The target is a cupredoxin family copper-binding protein from Alphaproteobacteria.

Target sequence: MPASLPPQRHRAGRRAAPLLALLFILAGGPEARSADPVVVHIDNFTFGPDTITVAPGTAVTWINGDDIPHTVVAKDRLFRSKALDTEDRYTFVFTQPGKYPYFCSLHPHMTGTVVVTGPAG

Starting minibinder sequence: QEEYSPQEAYAYGIEVLQNYSGLSRESILRMLEIMRKTVKYDIENGEEYDREELEEFLEVIEELIEREENQ

This is the structural model for those sequences.
Amino acid sequence: MPASLPPQRHRAGRRAAPLLALLFILAGGPEARSADPVVVHIDNFTFGPDTITVAPGTAVTWINGDDIPHTVVAKDRLFRSKALDTEDRYTFVFTQPGKYPYFCSLHPHMTGTVVVTGPAG
Amino acid sequence: QEEYSPQEAYAYGIEVLQNYSGLSRESILRMLEIMRKTVKYDIENGEEYDREELEEFLEVIEELIEREENQ
Repeated sequence: MPASLPPQRHRAGRRAAPLLALLFILAGGPEARSADPVVVHIDNFTFGPDTITVAPGTAVTWINGDDIPHTVVAKDRLFRSKALDTEDRYTFVFTQPGKYPYFCSLHPHMTGTVVVTGPAG
Repeated sequence: QEEYSPQEAYAYGIEVLQNYSGLSRESILRMLEIMRKTVKYDIENGEEYDREELEEFLEVIEELIEREENQ
């Protein structure tokens, strides 16, 4: 058996699998996120911004910067956080167009609204 | 299905506070005092909440404050 260096098998061994994987990855960008993550800061008993507009599929994160707990509670009951201590976070992904008023159940005058516009994602 | 009523909103706030372990007595009192101020503001302005129901909620808050102060 000749021990020369005709390693054609290396080409045959790697040919298909990587290309098939690339084709699945390039299927129009499976990372088609509609928007960057959005942050609402809770500070001095205020949601800031108190009104935001996002596309469907957007994750909205509330971060409590106050030294006492707050909550994030949808008026229509769609979402409800537990108590958020200082630096705690709560995230909700909005998928359906609409207006979503919400409040802090500990301080109901603390209110905000998420407006979701565009086709459902 | 239905939206939170003002009473349900405040009642949930009380529930959260009462089930929130690890708060010091001082922190609990500070939260209750802020809630009391907010409810009193709503009662006095009368614009967003039913006054009678807000007065009931205020009574609960004041009872909780008194209980914490008398421990």

All structures and binding effects described here are computed predictions, and none is an experimental finding.

What happens with aspartate in place of the binder's Tyr10, proline in place of Asp42 and leucine in place of Glu48?

Prediction: The modelled interface deteriorates, and the candidate cannot be placed reliably. In the parent sequence, Tyr10 rests on target Pro108 and Asp42 hydrogen-bonds to target His109, while Glu48 has no steady partner. Proline cannot keep that bond and may distort helix 2.

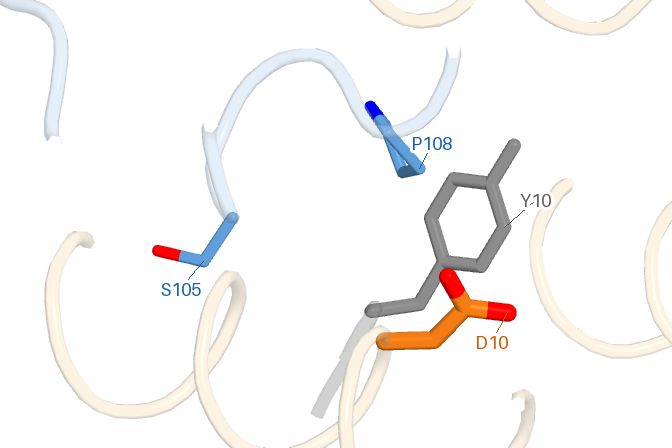
Aspartate (orange) in place of Tyr10 (gray), near target Ser105 and Pro108 (blue). The close-ups each come from a single predicted structure, whose polar contacts are dashed; the discussion ignores those that don't recur across predictions.

How does the binder fare with arginine in place of both Glu2 and Met31?

Prediction: The calculation disfavors it, finding no dependable pose. Glu2 bonds to target Arg77 through its backbone, which arginine could also do. Met31 lies against target Ile68, Pro69 and Leu106, a nonpolar patch probably unsuited to a charge.

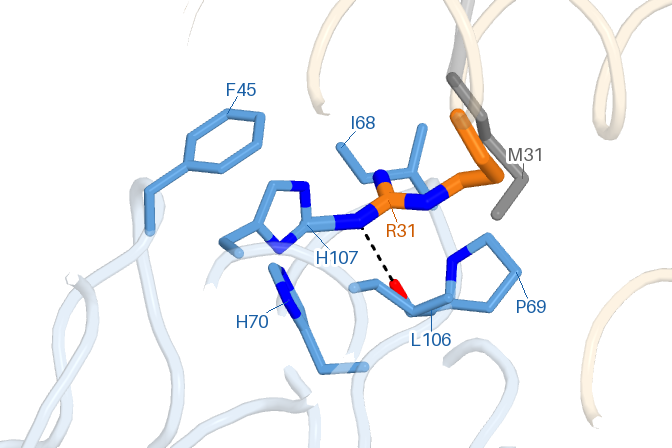
Arginine in place of Met31, near target Ile68, Pro69 and Leu106.

What follows from arginine in place of Tyr4 and lysine in place of Glu48?

Prediction: The modelled interface deteriorates and its geometry becomes uncertain. Tyr4, in the binder's opening loop, nestles among target Val73, Lys75, Arg77 and Phe103 and hydrogen-bonds to Arg80. Arginine would bring positive charge into an already basic site.

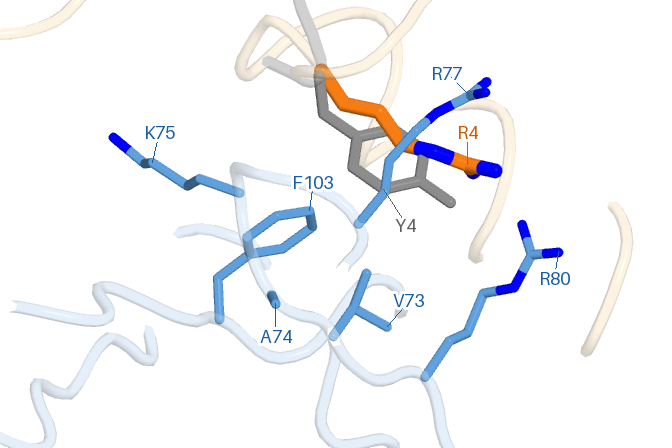
Arginine in place of Tyr4, near target Lys75, Arg77 and Phe103.

What about alanine in place of Glu8 and glutamine in place of Met35?

Prediction: This candidate is disfavored, with no reliable placement. Alanine cannot keep Glu8's salt bridge to target Arg77, and glutamine adds polarity where Met35 grazes target Leu106. Either could matter.

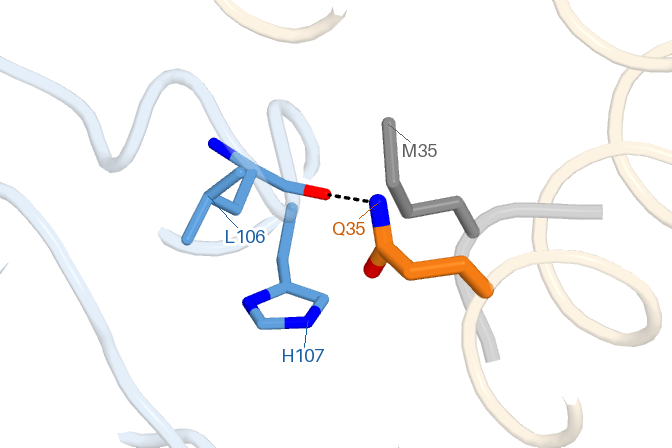
Glutamine in place of Met35, near target Leu106 and His107.

Does methionine in place of Gln1, with glutamine in place of Tyr10, make a difference?

Prediction: The modelled interface holds about level, and the parent sequence stays. Position 1 still only brushes the target. Gln10 gives up target Pro108, while binder Leu17 and Leu23 gain contact with target Leu106 and Asp85, respectively. The ring at position 10 appears dispensable.

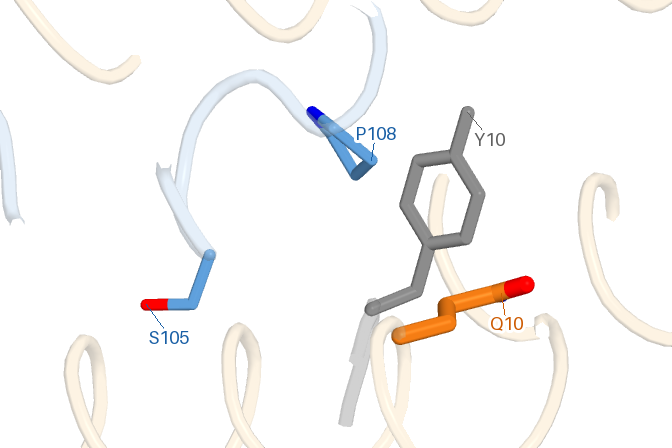
Glutamine in place of Tyr10, near target Ser105 and Pro108.

What comes of phenylalanine in place of Tyr10 and threonine in place of Leu23?

Prediction: The calculation disfavors the pair and leaves the pose in doubt. Phenylalanine keeps the ring that meets target Pro108, and Leu23 only skims target Pro69, so the contacts offer no clear explanation.

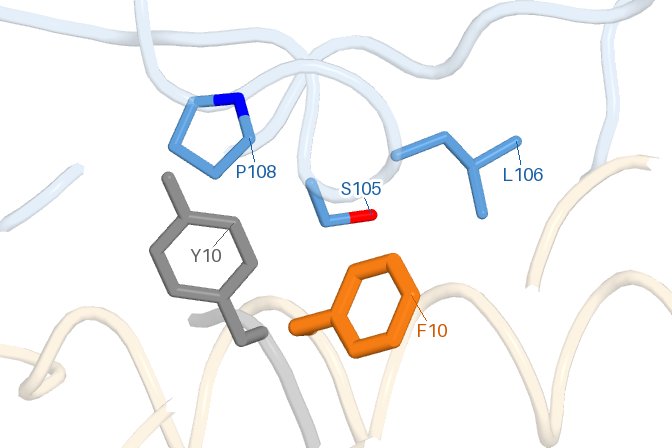
Phenylalanine in place of Tyr10, near target Leu106 and Pro108.

How does helix 2 respond to lysine in place of Glu33 and phenylalanine in place of Ile34?

Prediction: The modelled interface is essentially unchanged in quality, so neither substitution is kept. Position 33 has no steady partner. Phe34 retains target Phe45 and His107 and adds Ile68, but the binder shifts and its Tyr4 loses target Val73 and Arg77, perhaps offsetting the gain.

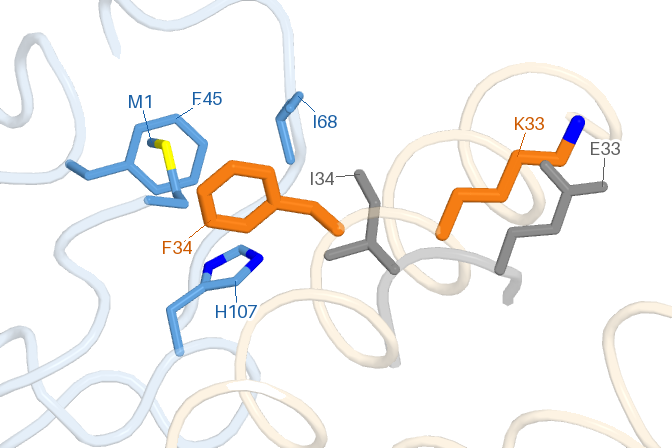
Phenylalanine in place of Ile34 and lysine in place of Glu33, with target Phe45, Ile68 and His107.

What is the effect of glutamine in place of Glu3 and arginine in place of Tyr4?

Prediction: The candidate is disfavored and cannot be positioned with confidence. Glu3, which lies against target Lys75, loses its complementary charge. A second setback with Arg4 suggests that the tyrosine matters, although arginine is never tested alone.

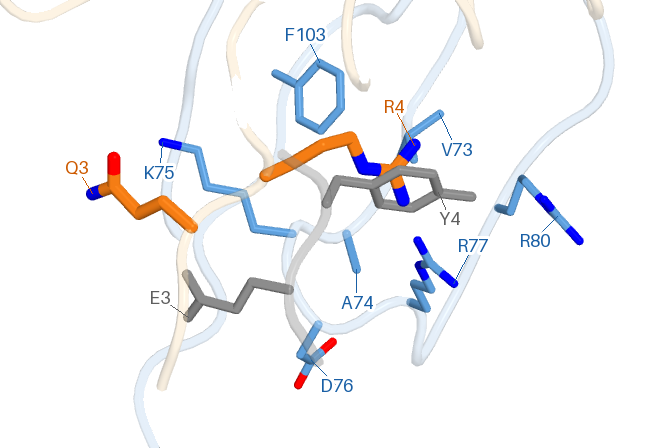
Arginine in place of Tyr4 and glutamine in place of Glu3, near target Lys75, Arg77 and Phe103.

Where do asparagine in place of Tyr10, isoleucine in place of Val16 and leucine in place of Tyr41 lead?

Prediction: The calculation is indifferent, and the parent sequence stands. Asn10 merely grazes target Pro108, Ile16 keeps valine's nonpolar contact with target Leu106, and position 41 still has no steady partner.

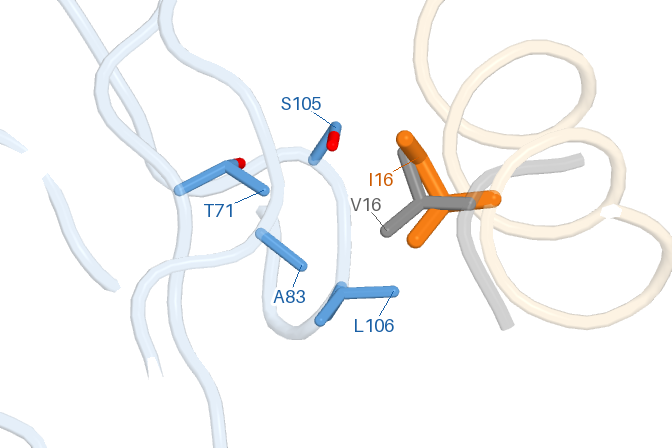
Isoleucine in place of Val16, near target Thr71, Ala83 and Leu106.

What if helix 1 carries leucine in place of both Glu8 and Tyr12?

Prediction: The modelled interface deteriorates, with no trustworthy pose. Leucine can reproduce neither Glu8's salt bridge to target Arg77 nor Tyr12's hydrogen bond to target Arg80. It also lacks the flat ring that lies against target Val73 and Ser105.

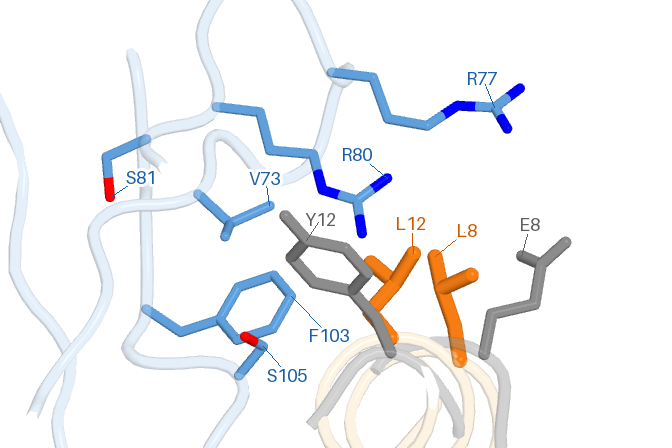
Leucine in place of Tyr12 and Glu8, near target Val73, Arg77 and Arg80.

How do histidine in place of Gly13 and leucine in place of Glu48 fare?

Prediction: They are disfavored, and the placement is uncertain. Binder Gly13 sits just beside target Ser105 and Leu106, where a ring may not fit. Every candidate altering Glu48 also falls behind, so that position cannot be excluded.

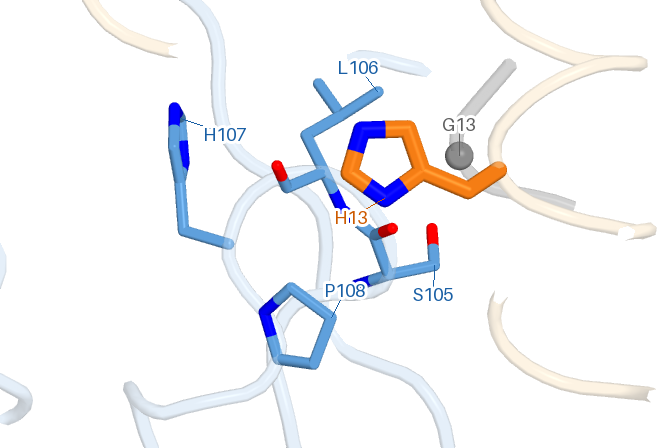
Histidine in place of Gly13, near target Ser105 and Leu106.

What results from threonine in place of Glu3 and glutamine in place of Arg30?

Prediction: The calculation disfavors this candidate and settles on no firm pose. Both substitutions remove complementary charges: Glu3 lies against target Lys75, and Arg30 forms a salt bridge with target Asp67.

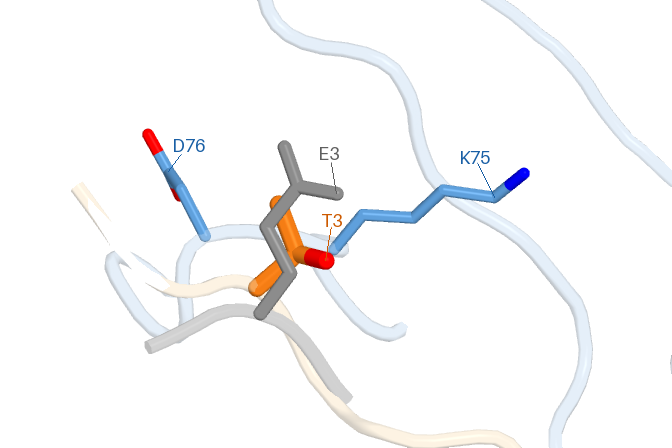
Threonine in place of Glu3, near target Lys75 and Asp76.

And lysine in place of Tyr12, together with glutamine in place of Arg30?

Prediction: The modelled interface deteriorates, again without a dependable pose. Lysine puts a positive charge where tyrosine bonds to target Arg80, and the salt bridge to target Asp67 is forfeited. Their shares cannot be separated.

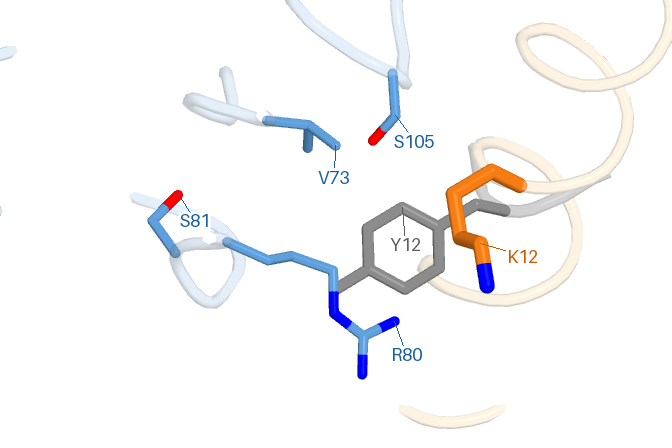
Lysine in place of Tyr12, near target Val73 and Arg80.

What do methionine in place of Leu23 and serine in place of Ile34 do?

Prediction: The modelled interface improves greatly, and this becomes the parent sequence. Met23 settles against target Pro69, which leucine only skims. Ser34 stays against target Phe45 and His107 and adds a hydrogen bond to the histidine. The binder shifts, bringing its Tyr12 to target Arg77 and Phe103 while its Tyr4 leaves Val73 and Arg77. Longer reach and the new bond may both contribute.

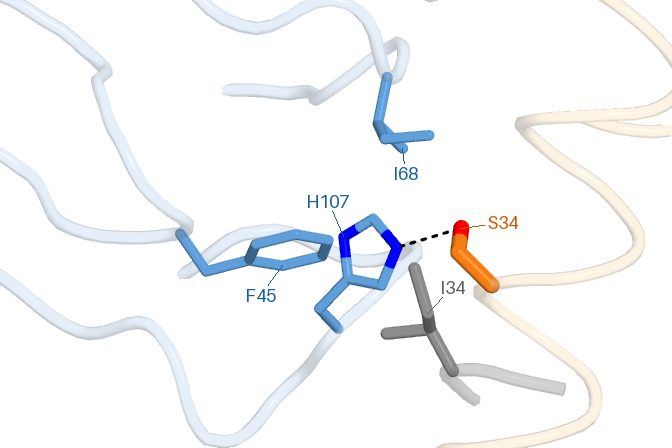
Serine in place of Ile34, with target Phe45, Ile68 and His107.

What happens with lysine in place of Glu33 and aspartate in place of Phe57, in helix 3?

Prediction: The calculation strongly favors the pair, and both are carried forward. Neither position steadily touches the target, so the effect is presumably indirect. Binder Glu3 regains target Lys75, and Tyr4 recovers Val73 and its backbone bond with Lys75, while Tyr12 leaves Arg77 and Phe103. Lys33 appeared earlier in a neutral candidate, but that different background cannot assign the credit.

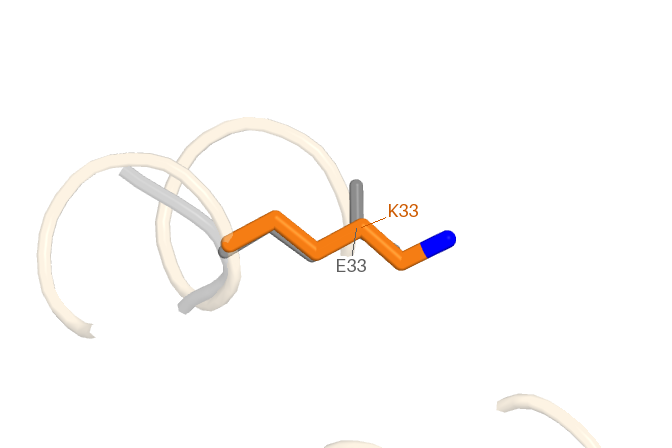
Lysine in place of Glu33, with no target residue close enough to draw.

How do asparagine in place of Leu17, isoleucine in place of Met31 and threonine in place of Ser34 compare?

Prediction: The modelled interface deteriorates sharply, and no pose is reliable. Leu17 and Met31 both cover target Leu106, and Ser34 bonds to target His107. Asparagine is polar, and the branched isoleucine and threonine may fit less well than the residues they replace.

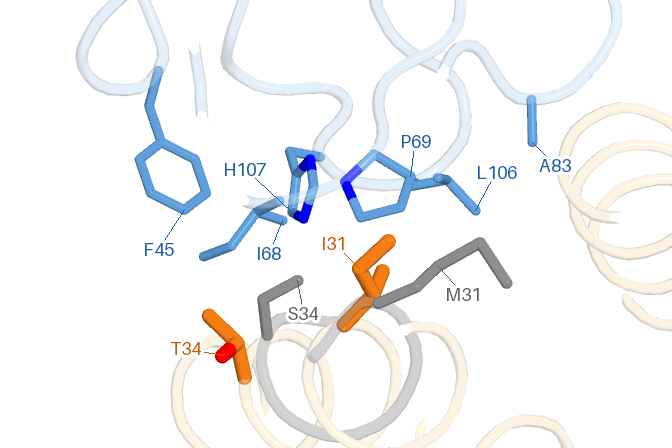
Isoleucine in place of Met31 and threonine in place of Ser34, laid onto the parent's pose near target Leu106 and His107.

What about arginine in place of Glu2, isoleucine in place of Leu17 and phenylalanine in place of Met35?

Prediction: The candidate is favored and becomes the parent sequence. Arg2 keeps the backbone bond to target Arg77, making Arg31 the likelier cause of the earlier setback. Phe35 covers target Leu106 as methionine does, while Ile17 only brushes it, and Ser34 loses packing against target His107. These contacts do not explain the gain.

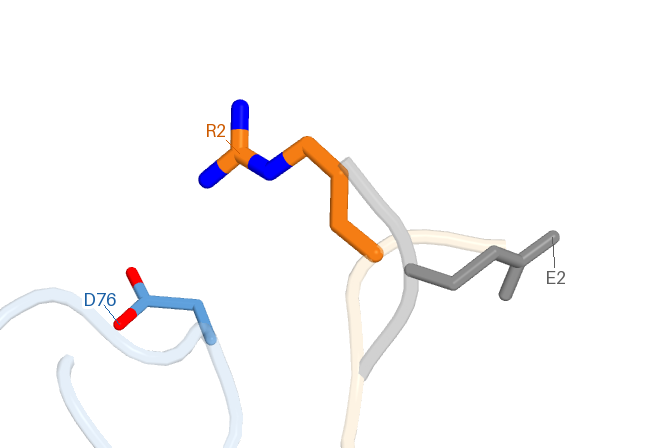
Arginine in place of Glu2, near target Asp76.

What follows from serine in place of Arg25, aspartate in place of Thr38 and isoleucine in place of Val39?

Prediction: The calculation strongly disfavors them, and the parent sequence stays. Positions 25 and 39 have no steady target contact. Thr38 skims target Leu106, His107 and Pro108, whereas Asp38 presses on His107. Partly burying a charge there may be costly, though effects on helix 2 itself are also possible.

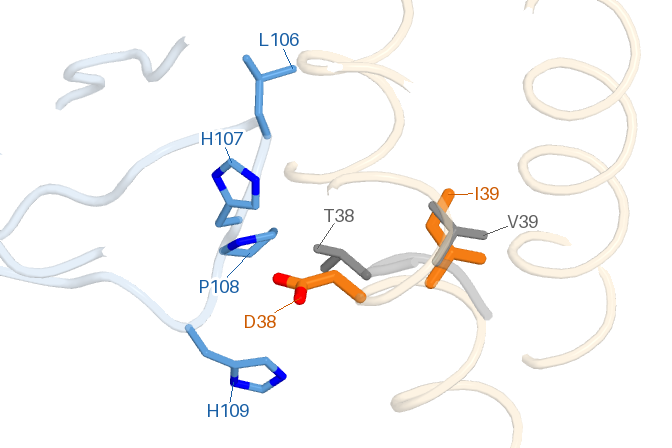
Aspartate in place of Thr38 and isoleucine in place of Val39, near target His107 and Pro108.

The best design carries Arg2, Ile17, Met23, Lys33, Ser34, Phe35 and Asp57. The calculation favors it far above the start and models its interface with confidence.

Final sequence: QREYSPQEAYAYGIEVIQNYSGMSRESILRMLKSFRKTVKYDIENGEEYDREELEEDLEVIEELIEREENQ

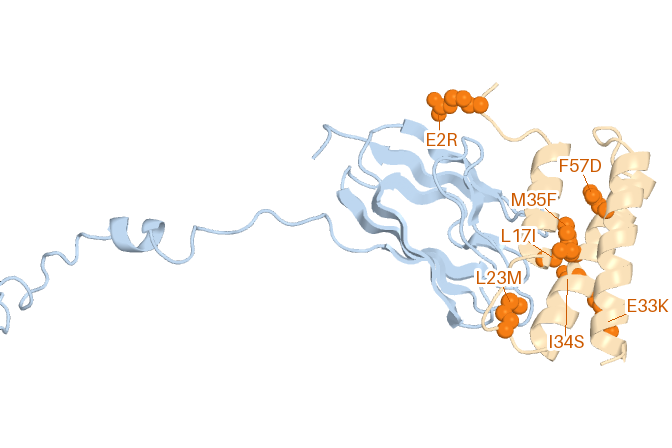
The final complex, with the target pale blue, the binder pale orange and the side chains that differ from the start as orange spheres.

Since substitutions always come in groups, advice on single positions is inference. Against the target's basic patch of Lys75, Arg77 and Arg80, the predictions favor binder tyrosines at 4 and 12 and glutamates at 3 and 8, with Glu15 also pairing with Arg80. Around target Pro69 and Leu106, they favor nonpolar side chains: Val16, Met23, Met31 and Phe35. Polar partners complete the interface, with binder Arg30 at target Asp67, a small Ser34 at His107 and Asp42 at His109. Positions 1 and 10 tolerate some change, and positions outside the interface can still matter. The predictions argue against positive charge at binder positions 4, 12 and 31, bulk at 13, aspartate at 38 and proline at 42.